# Fitting an antibody to a bacterial Crp-type domain

A protein surface that mixes acidic, basic and greasy side chains poses an awkward problem. A binder has to cover the nonpolar patches while satisfying the polar groups it strips of water, and a charge that suits one neighbor may repel the next. Here an antibody Fv faces such a surface on a bacterial HTH Crp-type domain-containing protein. All structures and binding effects below come from computation, not experiment.

Target sequence: MIGNLALLDVYARVARIIRDLAQKQGEPVDGGLLIKERPTQQEIAGLIGTSRETVSRALNDFTRRGLLEMQGKKILVRWGFLQKVEDAA

Starting antibody: VH: QVQLQESGPGLVKPSETLSLTCTVSGGSVSRRYWSWIRQPPGKGLEWIGYITRHGITSYNPSLKSRVTISVDTAKNQFSLNLNSVTAADTAVYYCARHSGYDPKTKRWLDSLDVWGQGTPVTVSS VL: DIVMTQSPLSLPVTPGEPASMSCRSSQSLLYGKGNNFLDWYLQKPGQSPQLLIYLASNRASGVSDRFSGSGSGTNFTLKISRVEAEDVGVYYCMQTFFTPLTFGPGTKVDIK

Structure prediction before any mutation:
């Protein structure tokens, strides 16, 4: 799947990578799971077959919607994010 | 038993910065999540933002990024700065503690289980 | 932002009788099979809010068993089995599922 369909699906693939990292290594904290040291955006892009810029836009969208909170290498993944990823599956 | 007390000026001029401090007694500021909440006269509650024990902050978009919340571990305090205030920022300001781990449900929660008394702030010339 | 609404906004009550109020959220607050991230707070006249109910149905420490919470997803109910004069105040629901954390507009409970 190359071109437009891969781009339409990429936000979902970013979300699943974040969910999987949170479930595998996340520390339970108030409101969700804390990823203490995330992969770089370039590493995420490599894992899902897209550009770093597209990963950046997806993460910024999730943050704006109150689903993730990011500072440095840390991501707080809120329970609402985890449920939305599950609902989309 | 944890107690919270807000402090700061009760009167702030328009366009200036509102600075409030919450002093934590009976617990460590570095071990919990902490919120600021406000209530305009005769109105409901508005969450301003929080700071986590991991240094992550989250702010209500309604305040247009005018907000900074910070921690002073040496003084066992956390603080609110709200820039460029207007009359719409007149309210009672509360600090509050997030409940954290609840052994009854085995969940980590954002419930606000301890509140300060509230400090009224008026924005006026 | 998740919008919280409450009904009724004003609830006159008679001591000794039951009372009930609702809270609705614009999106589901359900995590997994039973965790609804919805709190109830009471603000008595002249006081700070106090936590009554968390995760939709769990009473906070020291809260009378006259208070019970129920509901799931987008619809939640707080009930008082026998109203007492000390129950007067404004009851707020608040969601903790997404940021910003958002309160409902409140249900003001007064003696008739």
């Amino acid at each position: 799947m190359i071109g437009n369909l891969a781009l339409l699906d990429v936000y979902a693939r970013v979300a699943r990578i974040i969910r999987d990292l949170a479930q595998k290594q996340g520390e339970p904290v108030d409101g969700g799971l804390l990823i203490k040291e995330r992969p770089t955006q370039q590493e995420i892009a490599g894992l899902i077959g897209t550009s770093r810029e597209t990963v950046s836009r997806a993460l910024n969208d999730f943050t704006r919607r109150g689903l993730l909170e990011m500072q440095g290498k840390k991501i707080l993944v809120r329970w609402g994010f985890l449920q939305k990823v599950e609902d989309a599956a | 038993q944890v107690q919270l007390q807000e402090s700061g000026p009760g009167l702030v001029k328009p366009s200036e910065t509102l600075s409030l401090t919450c002093t934590v007694s009976g617990g460590s500021v570095s071990r919990r999540y902490w919120s600021w909440i406000r209530q305009p006269p005769g109105k409901g509650l508005e969450w301003i933002g929080y700071i986590t024990r991991h240094g992550i902050t989250s702010y209500n978009p309604s305040l247009k990024s005018r907000v900074t919340i910070s921690v002073d571990t040496a003084k066992n305090q956390f603080s609110l700065n709200l820039n460029s205030v207007t009359a719409a920022d007149t309210a009672v300001y509360y600090c509050a503690r997030h409940s954290g781990y609840d052994p009854k449900t085995k969940r980590w929660l954002d419930s606000l289980d301890v509140w300060g008394q509230g400090t009224p702030v008026t924005v006026s010339s | 932002d998740i919008v919280m609404t409450q009904s009724p906004l004003s609830l006159p009550v008679t001591p000794g009788e039951p009372a009930s109020m609702s809270c609705r959220s614009s999106q589901s607050l359900l995590y997994g099979k039973g965790n609804n991230f919805l709190d109830w707070y009471l603000q008595k006249p002249g006081q700070s809010p106090q936590l009554l109910i968390y995760l939709a149905s769990n009473r906070a420490s020291g809260v009378s068993d006259r208070f019970s919470g129920s509901g799931s997803g987008t619809n939640f109910t707080l009930k008082i089995s026998r109203v007492e004069a000390e129950d007067v105040g404004v009851y707020y629901c608040m969601q903790t599922f997404f940021t910003p954390l958002t309160f409902g507009p409140g249900t003001k409970v007064d003696i008739k």

Numbering runs sequentially along each chain, rather than by an antibody scheme. The heavy chain meets the target's loop around Asp30 and the strands carrying Glu69 and Gln71, while the light chain covers the helix around target Trp79. Each mutant is built on, and compared with, the current lead, initially the starting antibody.

1. Heavy-chain Thr57 to Ile with light-chain Phe97 to Leu increases predicted affinity, and this mutant becomes the current lead. Leu97 keeps the packing on target Trp79 and Gly80 and the backbone hydrogen bond to Gly80. It gives up target Gln83, which light-chain Tyr31 picks up. Ile57 has no steady contact, though neighboring heavy-chain Ile56 now reaches target Leu76. Either mutation could be responsible.

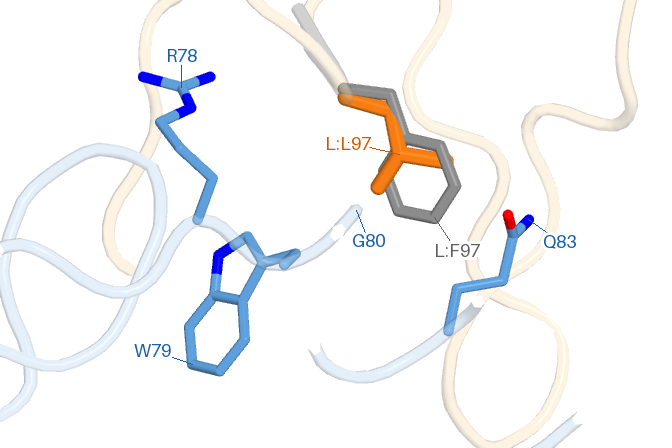
Light-chain Phe97 to Leu beside target Trp79, Gly80 and Gln83, with the old side chain gray, the new one orange and the target's residues blue. Only one of the repeated predictions is pictured each time, with dashes for its possible hydrogen bonds; the discussion ignores those that don't recur across predictions.

2. With heavy-chain Ser28 to Pro and light-chain Leu97 to Met, predicted affinity increases, so both are carried forward. Flexible, unbranched Met97 regains target Gln83 while holding Trp79 and Gly80. That is the visible explanation, but Pro28, which like the serine has no steady target contact, might help by stiffening its loop.

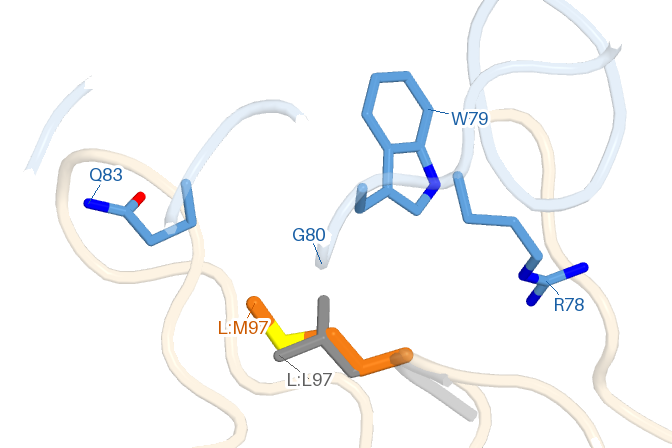
Light-chain Leu97 to Met with target Trp79, Gly80 and Gln83.

3. Combining heavy-chain Thr52 to Met and His98 to Arg decreases predicted affinity sharply. Met52 gains packing on target Val29, and Arg98 forms a salt bridge with target Asp30, which histidine only grazes. However, heavy-chain Arg53 loses its own bridge to Asp30, and Arg98 sits near target Arg78. The mutant may simply trade one ion pair for another while adding repulsion.

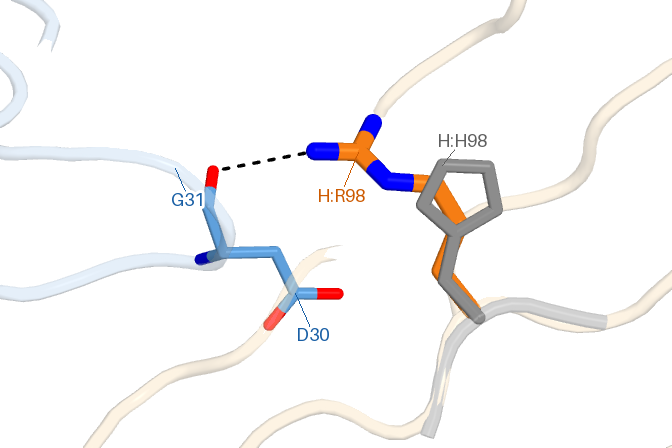
Heavy-chain His98 to Arg near target Asp30 and Gly31.

4. Heavy-chain Leu109 to Ile leaves predicted affinity about the same, and the current lead stands. Both isomers only brush target Asp30, so moving a methyl branch probably matters little.

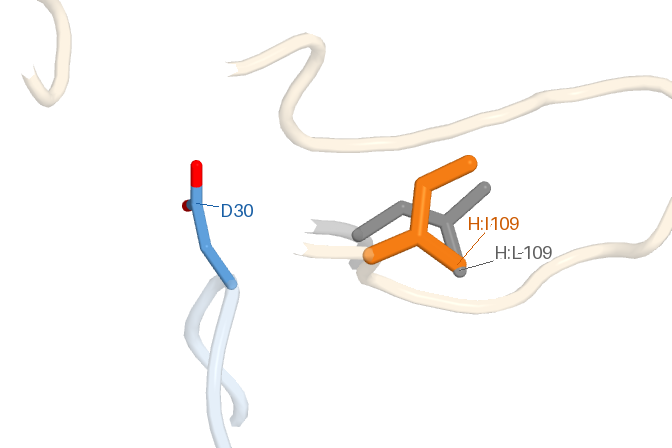
Heavy-chain Leu109 to Ile next to target Asp30.

5. Heavy-chain Tyr50 to Leu plus Asp110 to Asn brings a large decrease in predicted affinity, with no reliable bound structure. In the current lead, Tyr50 hydrogen-bonds to target Glu69 and Arg78, which leucine's side chain cannot do. Asparagine also removes the charge that pairs Asp110 with Arg78. This mutant cannot separate the two losses.

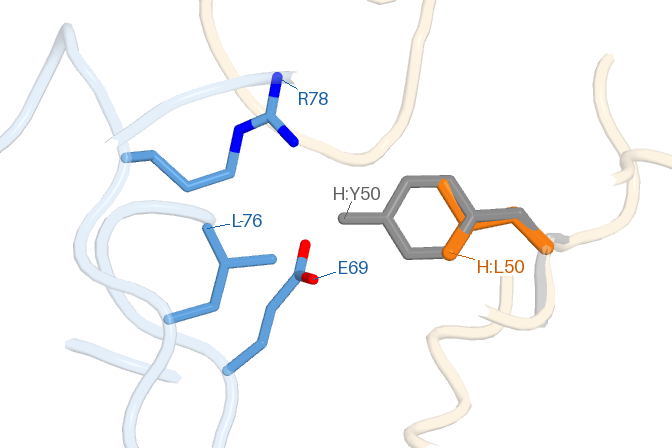
Heavy-chain Tyr50 to Leu, laid onto the earlier design's pose, with target Glu69, Leu76 and Arg78.

6. Predicted affinity increases for heavy-chain Asp110 to Ala, which becomes the current lead. The aspartate forms a salt bridge with target Arg78 but also presses against the like charge of target Asp30. Alanine still packs on Asp30 and gains a backbone-to-backbone hydrogen bond with it. Relieving the repulsion apparently outweighs losing the bridge. Elsewhere, the backbones of heavy-chain Gly55 and Ile57 gain hydrogen bonds to target Gln71.

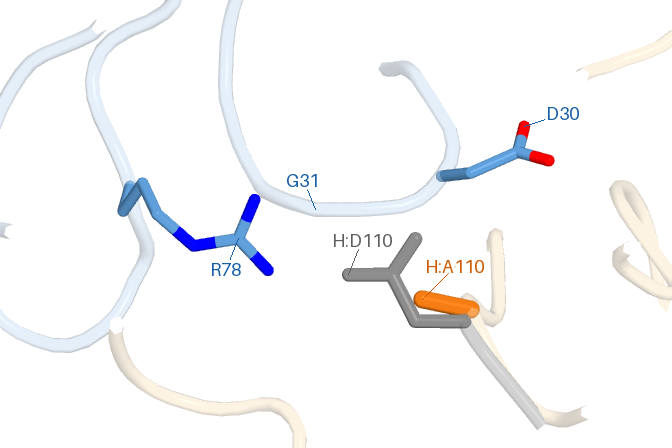
Heavy-chain Asp110 to Ala with target Asp30, Gly31 and Arg78.

7. Heavy-chain Ile57 to Val and Leu109 to Phe together decrease predicted affinity steeply. Val57 loses the backbone hydrogen bond to target Gln71, and heavy-chain Tyr33 slips off target Leu76. Phe109, like leucine, hardly reaches target Asp30. Its bulk might distort the loop, but these modest contact changes do not fully explain the drop.

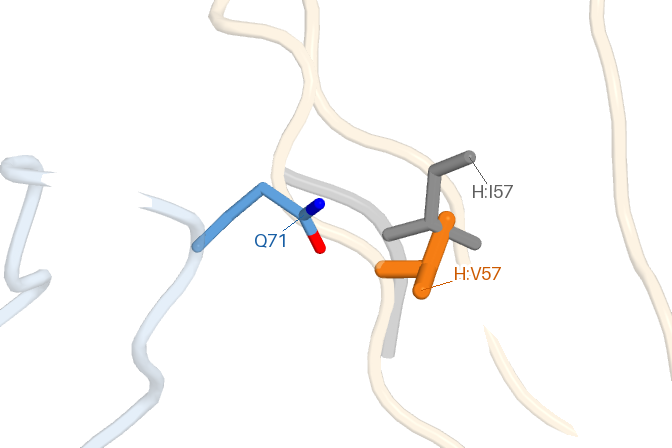
Heavy-chain Ile57 to Val beside target Gln71.

8. Heavy-chain Tyr33 to Ser with Trp108 to Tyr barely moves predicted affinity, and neither is kept. Ser33 exchanges packing on target Val29, Asp30 and Leu76 for a hydrogen bond to Asp30. Tyr108 covers target Pro28 and Val29 as tryptophan does. New polar contacts from heavy-chain Arg53 and His54 to target Glu27 may help offset the lost ring.

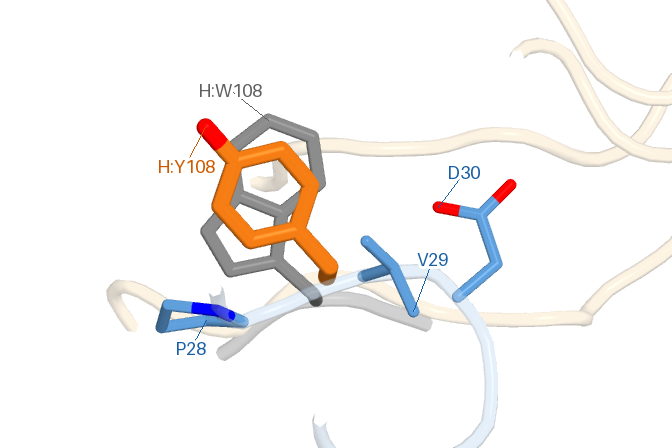
Heavy-chain Trp108 to Tyr against target Pro28, Val29 and Asp30.

9. Heavy-chain Tyr33 to Lys causes a large decrease in predicted affinity. Lysine hydrogen-bonds to the backbone of target Asp30, but abandons Val29 and Leu76 and brings a positive charge near target Arg78. Since the serine mutant loses that packing too and holds level, charge is the likelier problem.

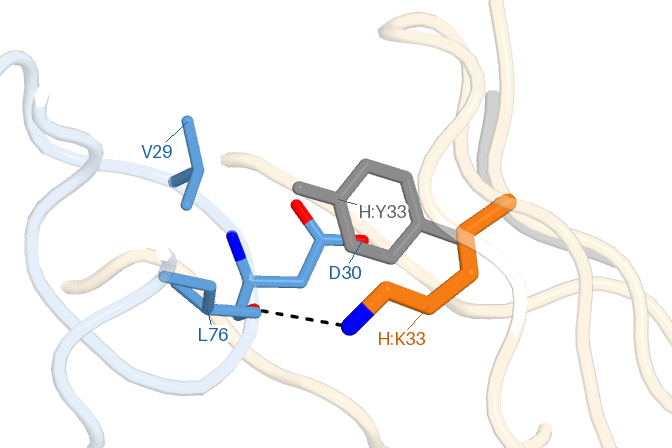
Heavy-chain Tyr33 to Lys with target Val29, Asp30 and Leu76.

10. When light-chain Met97 goes to Thr, predicted affinity decreases. Threonine keeps the backbone hydrogen bond to target Gly80 and still touches Trp79, but no longer packs on Gly80 or Gln83. The short, branched side chain seems unable to span this stretch of helix.

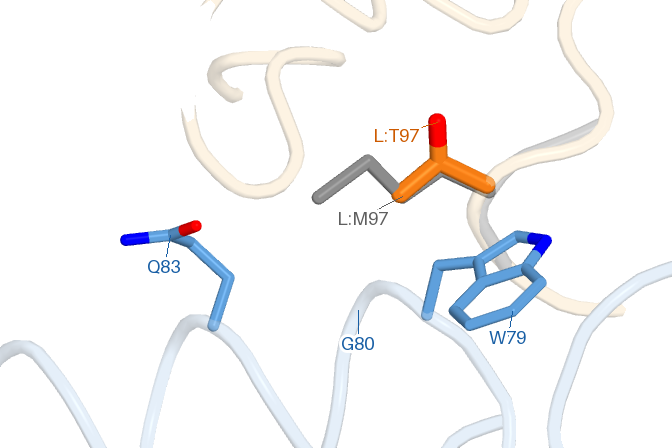
Light-chain Met97 to Thr with target Trp79, Gly80 and Gln83.

11. Heavy-chain Trp108 to Tyr and light-chain Thr99 to Ser leave predicted affinity essentially unchanged, so the current lead stays. Tyr108 again covers target Pro28 and Val29. Ser99 retains the backbone hydrogen bond to target Gly66 and the packing on Glu69, swapping contact with Arg78 for packing on Gly66. Both substitutions preserve the basic chemistry of their positions.

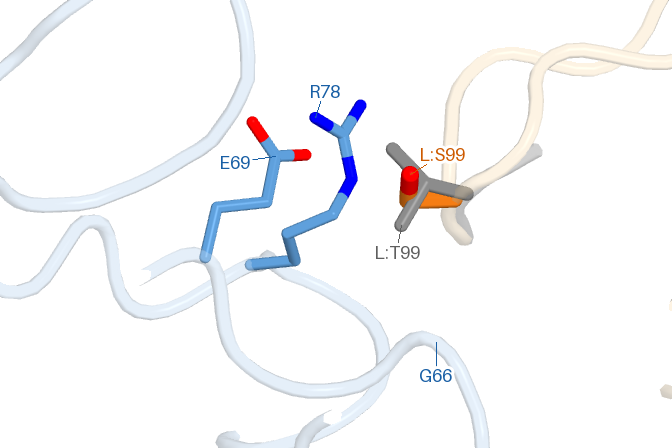
Light-chain Thr99 to Ser among target Gly66, Glu69 and Arg78.

12. For light-chain Phe37 to Ser with Thr99 to Leu, predicted affinity decreases greatly, and the complex cannot be modelled with confidence. Serine removes a ring that packs on target Trp79, while leucine would put greasy bulk beside the charged target residues Glu69 and Arg78. Either could be damaging.

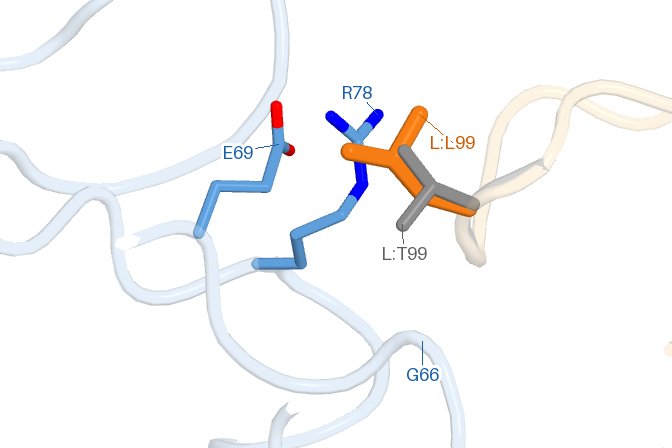
Light-chain Thr99 to Leu, laid onto the earlier design's pose, with target Gly66, Glu69 and Arg78.

13. Heavy-chain Gly55 to Thr plus light-chain Thr99 to Arg strongly decreases predicted affinity. Both positions keep their backbone hydrogen bonds, to target Gln71 and Gly66 respectively. Arg99 even adds one to the backbone of target Thr63, though it leaves Arg78, and heavy-chain Tyr33 loses target Leu76. The cause is unclear, but glycine may allow a loop shape that threonine strains.

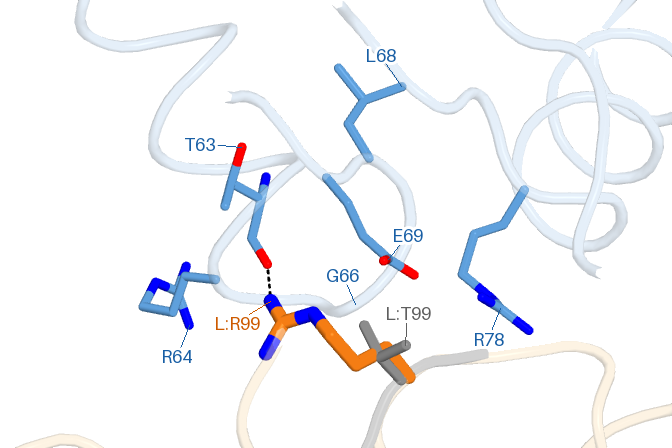
Light-chain Thr99 to Arg with target Thr63, Gly66, Glu69 and Arg78.

14. Pairing heavy-chain Leu109 to Ser with light-chain Phe37 to Tyr gives a steep decrease in predicted affinity and no trustworthy binding geometry. Tyrosine adds a hydroxyl to the ring lying on target Trp79, perhaps without room or a partner for it. Leu109 scarcely meets the target, so any harm from serine would probably come through the antibody's own packing.

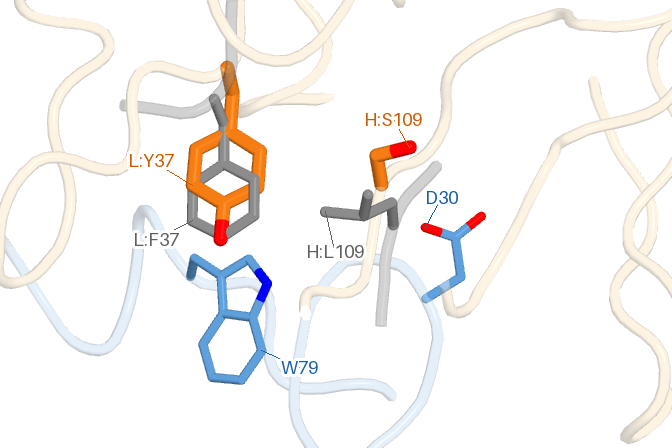
Light-chain Phe37 to Tyr and heavy-chain Leu109 to Ser, with target Trp79 and Asp30.

15. Heavy-chain Gly55 to Leu and light-chain Gly32 to Val decrease predicted affinity by a wide margin. Val32 preserves the backbone hydrogen bond to target Gln83, but Leu55 loses the one to target Gln71, and heavy-chain Tyr33 and Ile56 both leave target Leu76. This again suggests that position 55 needs glycine, although it is never mutated alone.

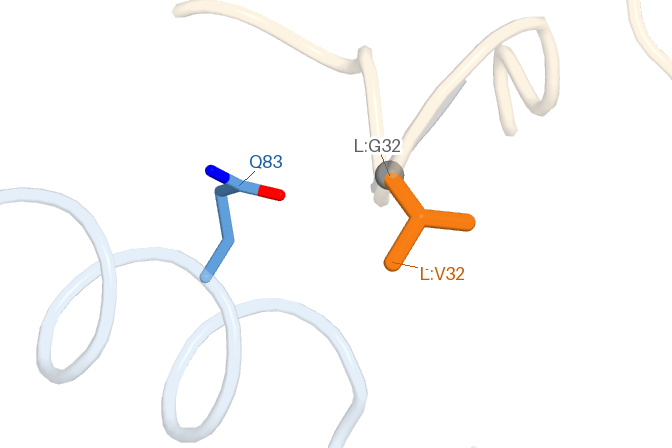
Light-chain Gly32 to Val beside target Gln83.

16. Light-chain Gln27 to Glu makes no real difference to predicted affinity and is not adopted. A hydrogen bond to target Lys84 becomes a salt bridge. The added attraction may be cancelled by the cost of pulling water off the charges.

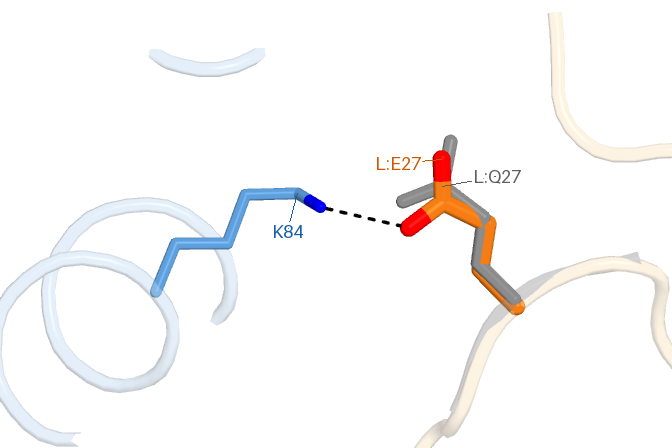
Light-chain Gln27 to Glu facing target Lys84.

17. Light-chain Tyr31 to Asn decreases predicted affinity drastically, leaving the binding mode uncertain. The tyrosine lies across target Trp79, Leu82 and Gln83, a surface that small, polar asparagine is unlikely to cover. As the only mutation here, it marks this ring as a probable anchor.

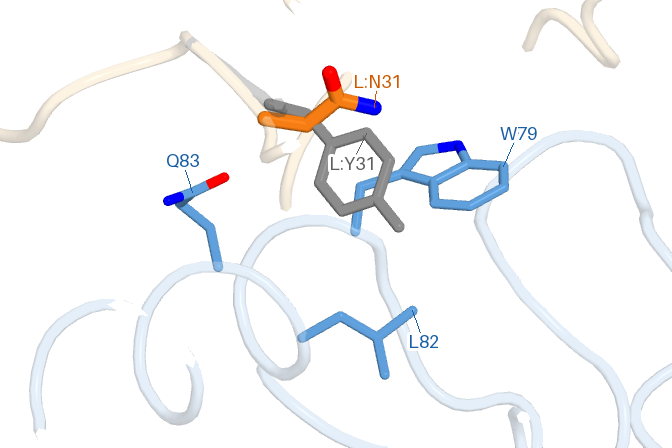
Light-chain Tyr31 to Asn, laid onto the earlier design's pose, with target Trp79, Leu82 and Gln83.

The best design overall is mutant 6, carrying heavy-chain Ser28 to Pro, Thr57 to Ile and Asp110 to Ala, and light-chain Phe97 to Met. Its predicted affinity is far higher than the starting antibody's, and its interface is modelled confidently.

Final antibody: VH: QVQLQESGPGLVKPSETLSLTCTVSGGPVSRRYWSWIRQPPGKGLEWIGYITRHGIISYNPSLKSRVTISVDTAKNQFSLNLNSVTAADTAVYYCARHSGYDPKTKRWLASLDVWGQGTPVTVSS VL: DIVMTQSPLSLPVTPGEPASMSCRSSQSLLYGKGNNFLDWYLQKPGQSPQLLIYLASNRASGVSDRFSGSGSGTNFTLKISRVEAEDVGVYYCMQTMFTPLTFGPGTKVDIK

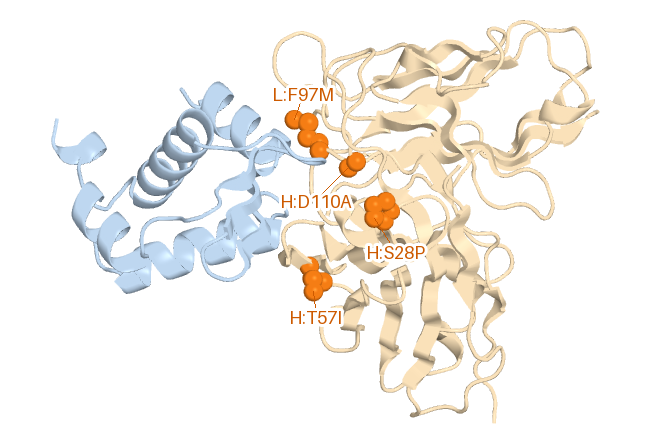
The whole final complex, with the target pale blue, the antibody pale orange and the side chains that differ from the start as orange spheres.

What does this target want? On its Trp79 helix, the predictions favor broad, largely nonpolar cover: tyrosine at light-chain 31 and a long side chain such as methionine at light-chain 97. Shrinking either is costly. Less directly, they support keeping light-chain Phe37 on that helix, heavy-chain Tyr50 bonded to target Glu69 and Arg78, and a small hydroxyl residue at light-chain 99.

Along the target's Asp30 loop, they favor a small, neutral residue at heavy-chain 110 and accept either tryptophan or tyrosine at heavy-chain 108. Heavy-chain Gly55, beside target Gln71, looks best left alone. Above all, they argue against charges placed between target Asp30 and Arg78, where either sign finds a like-charged neighbor, and against assuming that a new salt bridge will help.